Student: The target is a prephenate dehydratase domain-containing protein from Gammaproteobacteria: MENNFAFWLRSLESVNSIATLGPKGTSSEAAAEFLASLMGRNLEIKLFDSFEQACSHTEQYNHSVLLVANAYRDVDYFYMNPCINLAGSFHYSPPYYYICCESVEKACHRLKLKKRITISTHRAPSSRLHDMIESLKKSGWEFDLSRTEIVYTESTSEAAKAVKNGISDFCLINEYAADLYQLDVISNPLIIEMVWTVFVKTNPQSKEHKHCQLRSVQL

The starting minibinder is: SLKRKLMFEIGVLKQLAPEFVELYENGEQKSEDFLYLYRLVGQAVEIIGEVLYGKASKGENYAAYLSPEEQELYREMAELIERVKRELGQ

This is the structural model for those sequences.
Amino acid sequence: MENNFAFWLRSLESVNSIATLGPKGTSSEAAAEFLASLMGRNLEIKLFDSFEQACSHTEQYNHSVLLVANAYRDVDYFYMNPCINLAGSFHYSPPYYYICCESVEKACHRLKLKKRITISTHRAPSSRLHDMIESLKKSGWEFDLSRTEIVYTESTSEAAKAVKNGISDFCLINEYAADLYQLDVISNPLIIEMVWTVFVKTNPQSKEHKHCQLRSVQL
Amino acid sequence: SLKRKLMFEIGVLKQLAPEFVELYENGEQKSEDFLYLYRLVGQAVEIIGEVLYGKASKGENYAAYLSPEEQELYREMAELIERVKRELGQ
Repeated sequence: MENNFAFWLRSLESVNSIATLGPKGTSSEAAAEFLASLMGRNLEIKLFDSFEQACSHTEQYNHSVLLVANAYRDVDYFYMNPCINLAGSFHYSPPYYYICCESVEKACHRLKLKKRITISTHRAPSSRLHDMIESLKKSGWEFDLSRTEIVYTESTSEAAKAVKNGISDFCLINEYAADLYQLDVISNPLIIEMVWTVFVKTNPQSKEHKHCQLRSVQL
Repeated sequence: SLKRKLMFEIGVLKQLAPEFVELYENGEQKSEDFLYLYRLVGQAVEIIGEVLYGKASKGENYAAYLSPEEQELYREMAELIERVKRELGQ
């Protein structure tokens, strides 16, 4: 079997932690929790400021794996990194995405004043904002795209925090973050199927150029 | 939350059931791969059963969160796990 779950999951039996992008409330954290469930064990989930920092951790610790969203803009960095190997991948649809605000009443008032509006979002779901806003307009929301600024954040949790702290008016975040930060959901759900990839530290016994030699993998 | 735990474990069944069933149908019940999946699928079935019928649910109808197809998947995997348990003498 080409994608044998038993084979690659069994290769992870000694793993005790999953390193991925934080902070709490991110799609990456949810995917890591799902991976732990898929592995049938309670694993420590270690959250880092970037996938690259999570990767540095994995390069140092045999018992940690790196979890990366395959849609990450720089994911090829990990495929090309000789210090890690692809262990496996899985499909996981993170909790549904929504456009959220701190208060529906305040958000409606801001829109009626026709001020510039800010929407915070991670880059990954951001291409879907236009259609979601158009759907909200059909429901009676007074969005004006010419007066709307998109503010990119490093995580879904940062987007939620920006709204909670009054820095942005709206955010595009997943259901997990909406619940965690107690934000009001105003849109219909956006459902995104995603591929998640798992990398492990390279076995130091590998051949020529020992510790960092990649296996043959075609992109 | 119990809903979140339920949805994760049904997801585990969705991911692992095809390989688990294939290995069973191919007579691979003694292979390391099969026995590994038997443990994982069995754990998922047990957790789902506890959410649906256990005391922690406090009578809430968690089955309503599952599609008919997901409910059928659970029942099919629960039945297969019991069949394998009998075949292994457990």

Tutor: All the structures and binding outcomes we discuss are computed predictions, not measurements.

Student: Is predicted binding worse or better with phenylalanine in place of the binder's Tyr36?

Tutor: Worse. Tyr36, on helix 2, rests against the target's Ala6, Leu9 and Arg10 and hydrogen-bonds to the Leu9 backbone. Phenylalanine keeps the packing but lacks the hydroxyl for that bond, which may explain the loss here. The starting design remains the parent, the best so far and the base for new mutations.

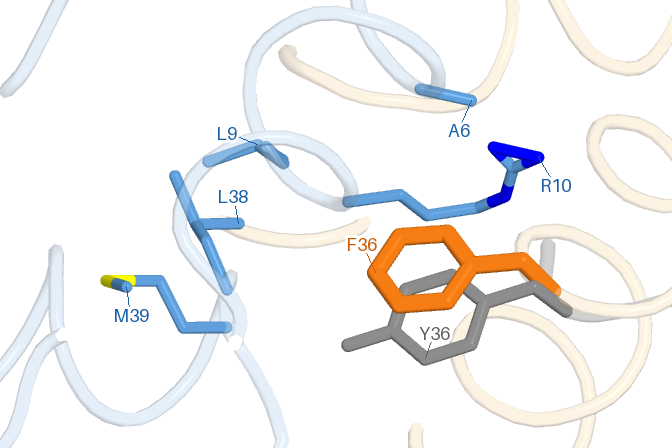
Phenylalanine (new, orange) in place of Tyr36 (old, gray), with target Ala6, Leu9 and Arg10 in blue and the old binder overlaid on the new pose. Throughout, dashed lines are the polar contacts of just the one model drawn; the text goes by what most predictions agree on, which may be fewer bonds.

Student: Tell me whether arginine in place of the binder's Glu19 raises predicted binding.

Tutor: It doesn't; it lowers it sharply. Glu19, on helix 1, touches the target's Asn4 and hydrogen-bonds to the backbone of Phe5 and Ala6. A carboxylate can accept bonds from backbone amides, a job arginine probably cannot take over. This candidate has no reliable pose, so its contacts are unknown.

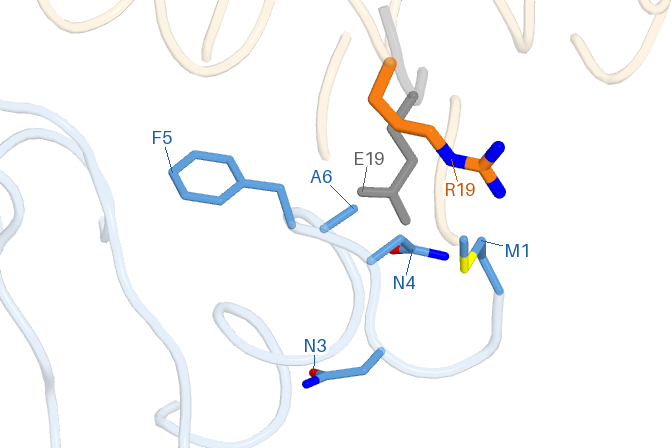
Arginine in place of Glu19, with target Asn4, Phe5 and Ala6.

Student: Up, down, or flat: modelled binding with tyrosine in place of the binder's Leu40?

Tutor: Down. Leu40, on helix 2, only grazes the target's Leu9, Leu38, Met39 and Gly40, and tyrosine makes no firmer contact. The binder shifts, its Lys3 gaining a salt bridge to target Asp179 while its Arg4 loses one to target Glu33. The larger ring may not fit the original arrangement.

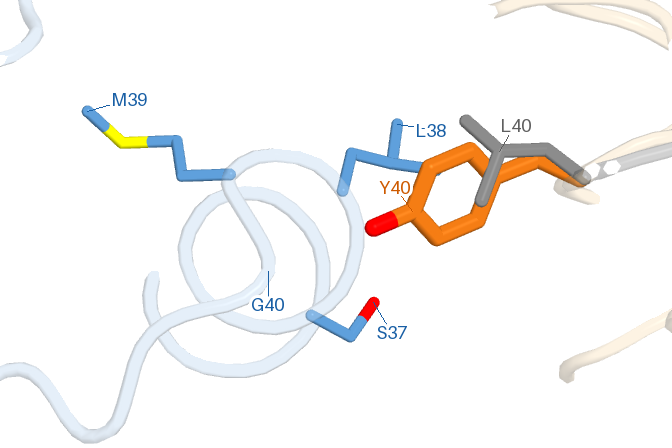
Tyrosine in place of Leu40, old binder overlaid on the new pose, with target Ser37, Leu38, Met39 and Gly40.

Student: Is binding expected to be worse or better with proline in place of the binder's Glu32?

Tutor: Neither; about unchanged. Glu32, on helix 2, forms a salt bridge with the target's Arg10, which proline hardly reaches. That bridge seems dispensable, perhaps because the binder's Asp33 also pairs with Arg10. The parent keeps Glu32.

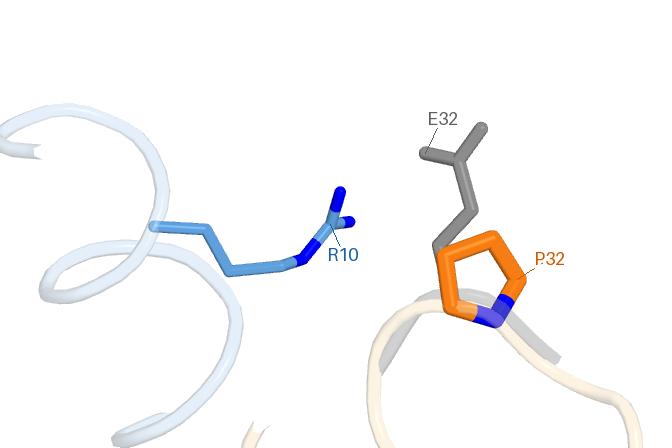
Proline in place of Glu32, with target Arg10.

Student: Does histidine in place of the binder's Arg39 raise computed binding?

Tutor: It doesn't; it lowers it. Arg39, on helix 2, brushes the target's Glu13, while histidine has no lasting contact. Elsewhere, the binder's Tyr36 gains a bond to the target's Leu38 backbone, but its Val12 leaves target Ser37 and its Glu19 loses the bond to target Ala6. Those indirect losses may be the cost.

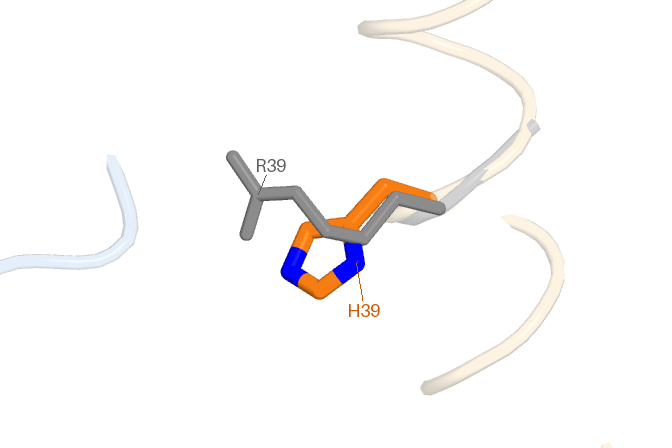
Histidine in place of Arg39, old binder overlaid on the new pose, with no target residue near enough to draw.

Student: Is predicted binding up, down, or flat with aspartate in place of the binder's Glu22?

Tutor: Up. This helix 1 side chain gets shorter and keeps its charge. Neither version touches the target consistently, so the contacts don't explain the gain. This candidate becomes the parent.

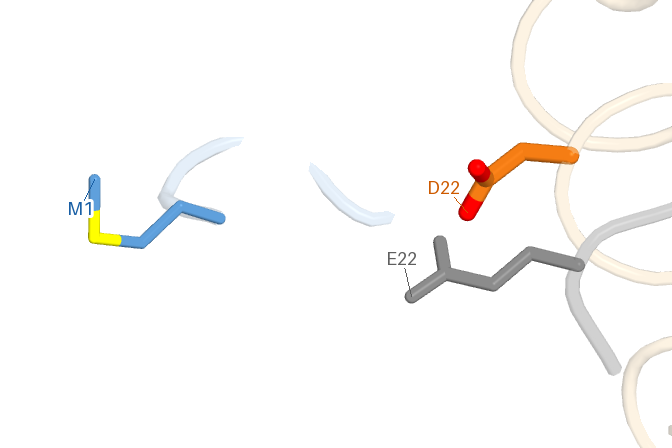
Aspartate in place of Glu22, with target Met1.

Student: Is modelled binding worse or better with arginine in place of the binder's Gln43?

Tutor: Neither; much the same. Gln43, on helix 2, hydrogen-bonds to the backbone of the target's Gly40. Arginine lies against that glycine instead, and the binder's Glu19 gains packing with target Phe5. The trade appears even, and Gln43 stays.

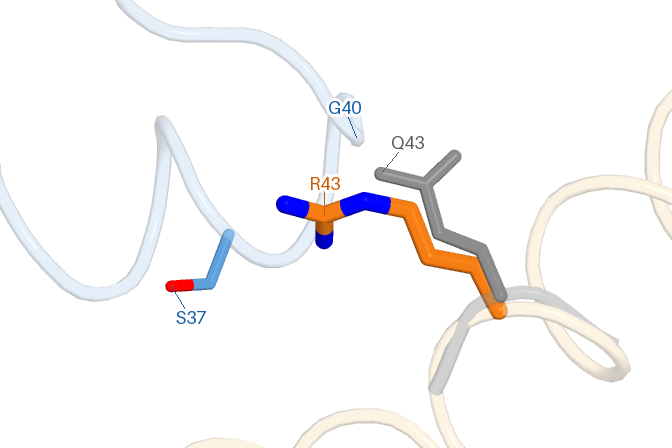
Arginine in place of Gln43, with target Ser37 and Gly40.

Student: Say whether arginine in place of the binder's Phe8 raises predicted binding.

Tutor: It does. Phe8, on helix 1, sits against the target's Glu33, Phe34 and Tyr92. Arginine gives up Tyr92 but keeps the others, adding a salt bridge to Glu33 and a hydrogen bond to target Ser37. Its long stem and charged tip plausibly suit this partly polar patch. The binder's Glu9 also gains a bond to Ser37, while its Tyr36 loses one to target Glu13. Arg8 joins the parent.

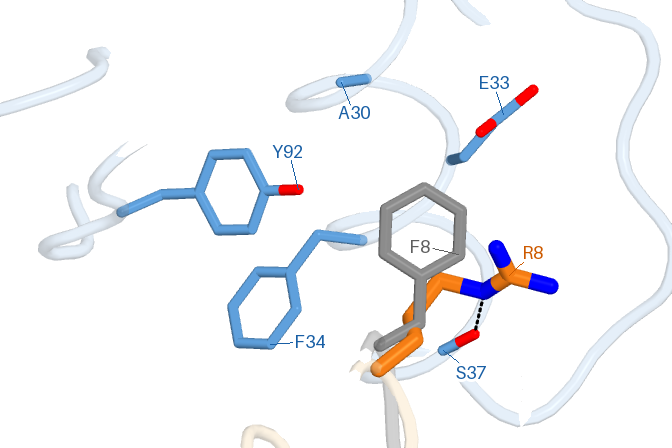
Arginine in place of Phe8, with target Glu33, Phe34, Ser37 and Tyr92.

Student: Up, down, or flat: computed binding with tryptophan in place of the binder's Glu19?

Tutor: Far down. Tryptophan leans on the target's Asn4 and Phe5, but the backbone bonds to Phe5 and Ala6 vanish, as does the bridge from binder Arg8 to target Glu33. Like arginine, it is bulky and cannot accept those bonds, which suggests why both fare so badly.

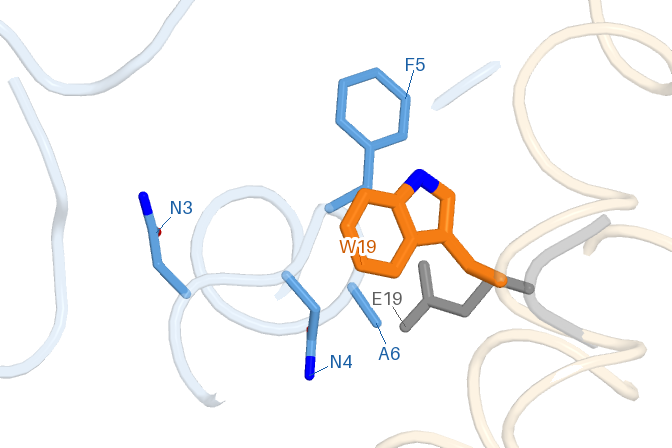
Tryptophan in place of Glu19, with target Asn4, Phe5 and Ala6.

Student: Is predicted binding worse or better with phenylalanine in place of the binder's Leu16?

Tutor: Much worse. Leu16, on helix 1, nestles against the target's Phe5 and Leu38. With phenylalanine, the binder cannot be placed with confidence. Both side chains are hydrophobic, so the likely problem is the ring's size or shape.

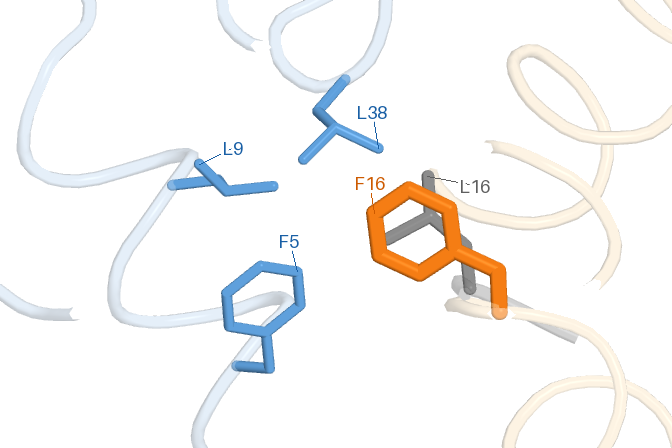
Phenylalanine in place of Leu16, with target Phe5, Leu9 and Leu38.

Student: Does modelled binding rise when the binder has both phenylalanine in place of Tyr36 and lysine in place of Ala44?

Tutor: It does. On helix 2, Ala44 has no stable contact, whereas lysine reaches the target's Ser37 and hydrogen-bonds to its backbone and side chain. Phe36 stays against target Ala6, Leu9 and Arg10 but loses Glu13 and the Leu9 backbone bond. The binder's Gln15 gains packing with target His91, and its Gln43 a bond to target Gly40. Meanwhile, its Arg8 loses the Glu33 bridge and Ser37 bond, and its Lys3 a bridge to target Glu175.

Phe36 alone does worse in the starting design, which hints that lysine helps, but no candidate isolates lysine. Both mutations enter the parent.

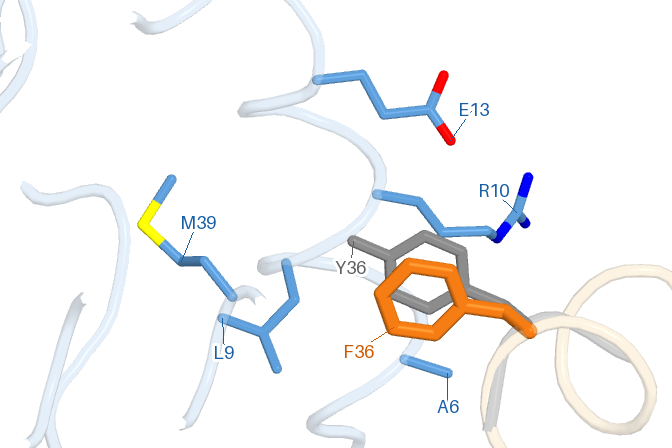
Phenylalanine in place of Tyr36, with target Ala6, Leu9, Arg10 and Glu13.

Student: Up, down, or flat: predicted binding with phenylalanine in place of the binder's Arg8 and leucine in place of its Phe36?

Tutor: Down. Phe8 meets the target's Glu33, Phe34 and Ser37, just as arginine does, while Leu36 keeps target Ala6 and Arg10 but misses Leu9. The recently gained contacts with target His91 and Gly40 also go. The lost charge, the smaller side chain at 36, or both could be responsible.

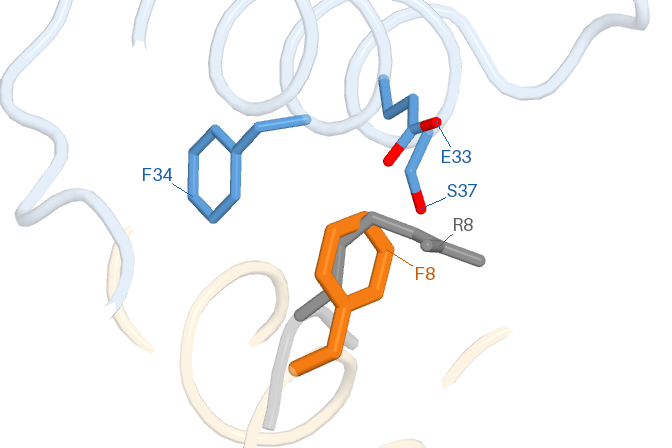
Phenylalanine in place of Arg8, with target Glu33, Phe34 and Ser37.

Student: Is computed binding worse or better with aspartate in place of the binder's Leu37?

Tutor: Far worse. Leu37, on helix 2, presses against the target's Ala6. Aspartate scarcely meets it, the binder shifts, and its Gln43 loses the bond to target Gly40. A charge is probably costly against this nonpolar spot.

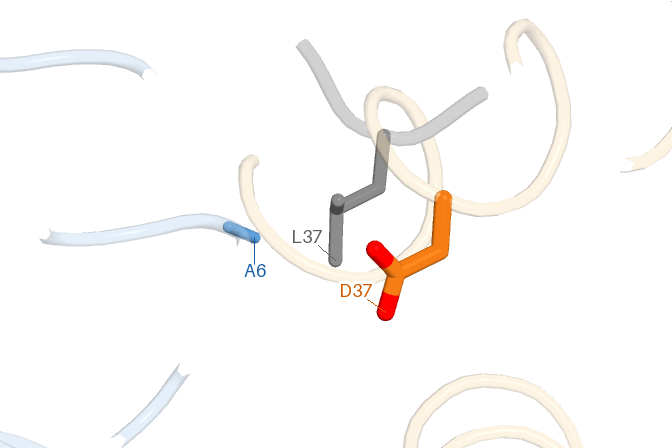
Aspartate in place of Leu37, with target Ala6.

Student: Tell me whether tryptophan in place of the binder's Phe36 raises expected binding.

Tutor: It doesn't; binding is about flat. Both rings lie against the target's Ala6, Leu9 and Arg10, so the site seems to accommodate extra bulk without rewarding it. The parent keeps Phe36.

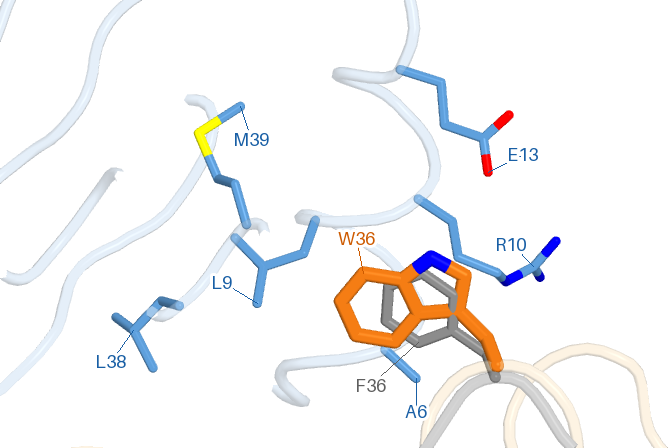
Tryptophan in place of Phe36, with target Ala6, Leu9 and Arg10.

Student: Is modelled binding up, down, or flat with serine in place of the binder's Asp33?

Tutor: Flat. Asp33, on helix 2, touches the target's Ala6 and forms a salt bridge with its Arg10; serine only skims them. The binder's Glu32 gains packing against Arg10 and may compensate. Asp33 stays.

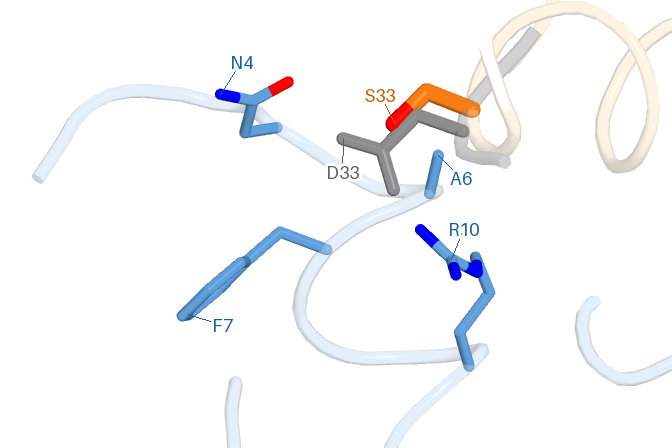
Serine in place of Asp33, with target Ala6 and Arg10.

Student: Is predicted binding worse or better with methionine in place of the binder's Arg4?

Tutor: Neither; essentially unchanged. Arg4, on helix 1, forms a salt bridge with the target's Glu33 and rests on its Tyr176. Methionine retains only a glancing contact with Tyr176, so those interactions apparently add little. The parent keeps Arg4.

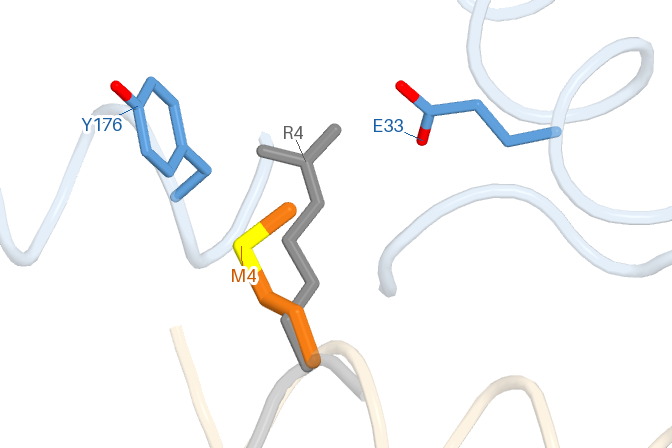
Methionine in place of Arg4, with target Glu33 and Tyr176.

Student: Does glutamate in place of the binder's Asp22 raise computed binding?

Tutor: It doesn't; binding is roughly level. Again, neither residue holds a contact with the target. Undoing the earlier gain has no clear cost in this parent, which cautions against any general preference for aspartate here. Asp22 stays.

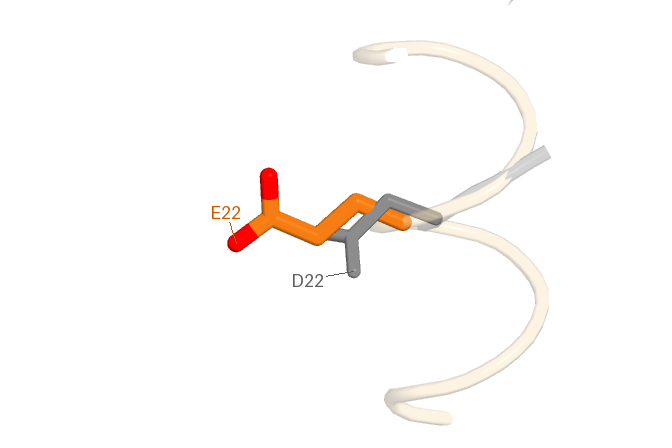
Glutamate in place of Asp22, with no target residue near enough to draw.

Student: Which candidate is best overall?

Tutor: The one with arginine in place of Phe8, aspartate in place of Glu22, phenylalanine in place of Tyr36 and lysine in place of Ala44. Its predicted binding is far better than the starting design's, and its interface is modelled with confidence.

Its sequence is: SLKRKLMREIGVLKQLAPEFVDLYENGEQKSEDFLFLYRLVGQKVEIIGEVLYGKASKGENYAAYLSPEEQELYREMAELIERVKRELGQ

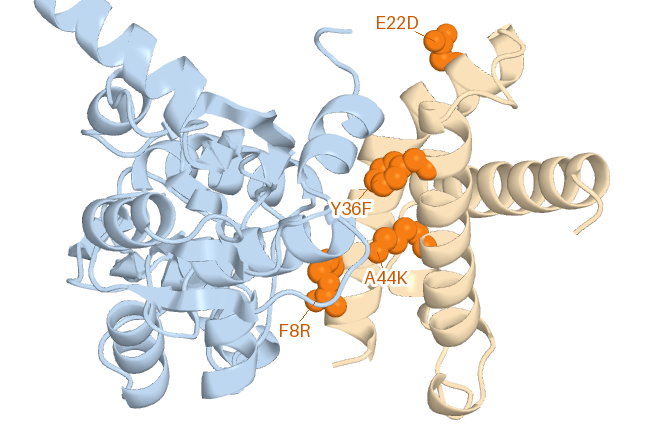
The final complex, with the target pale blue, the binder pale orange and side chains that differ from the start as orange spheres.

Student: What does this target want from a binder?

Tutor: The predictions most strongly favor keeping the binder's Glu19, Leu16 and Leu37. That suggests a hydrogen-bond acceptor at 19 for the target's Phe5 and Ala6 backbone, a leucine-sized hydrophobic side chain at 16 for its Phe5 and Leu38, and a nonpolar one at 37 for its Ala6. The binder's Val12 and Gln15 also line the interface beside target Phe34, though no candidate varies them.

Around that core, the predictions favor arginine at binder position 8, near target Glu33, and an aromatic ring at 36, against target Ala6, Leu9 and Arg10. Phenylalanine there comes out ahead when paired with Lys44, which bonds to target Ser37. The salt bridges from binder positions 4, 32 and 33 each appear dispensable when removed singly.

The mutations to avoid most, by these predictions, are arginine or tryptophan at 19, phenylalanine at 16 and aspartate at 37, followed by tyrosine at 40 and histidine at 39.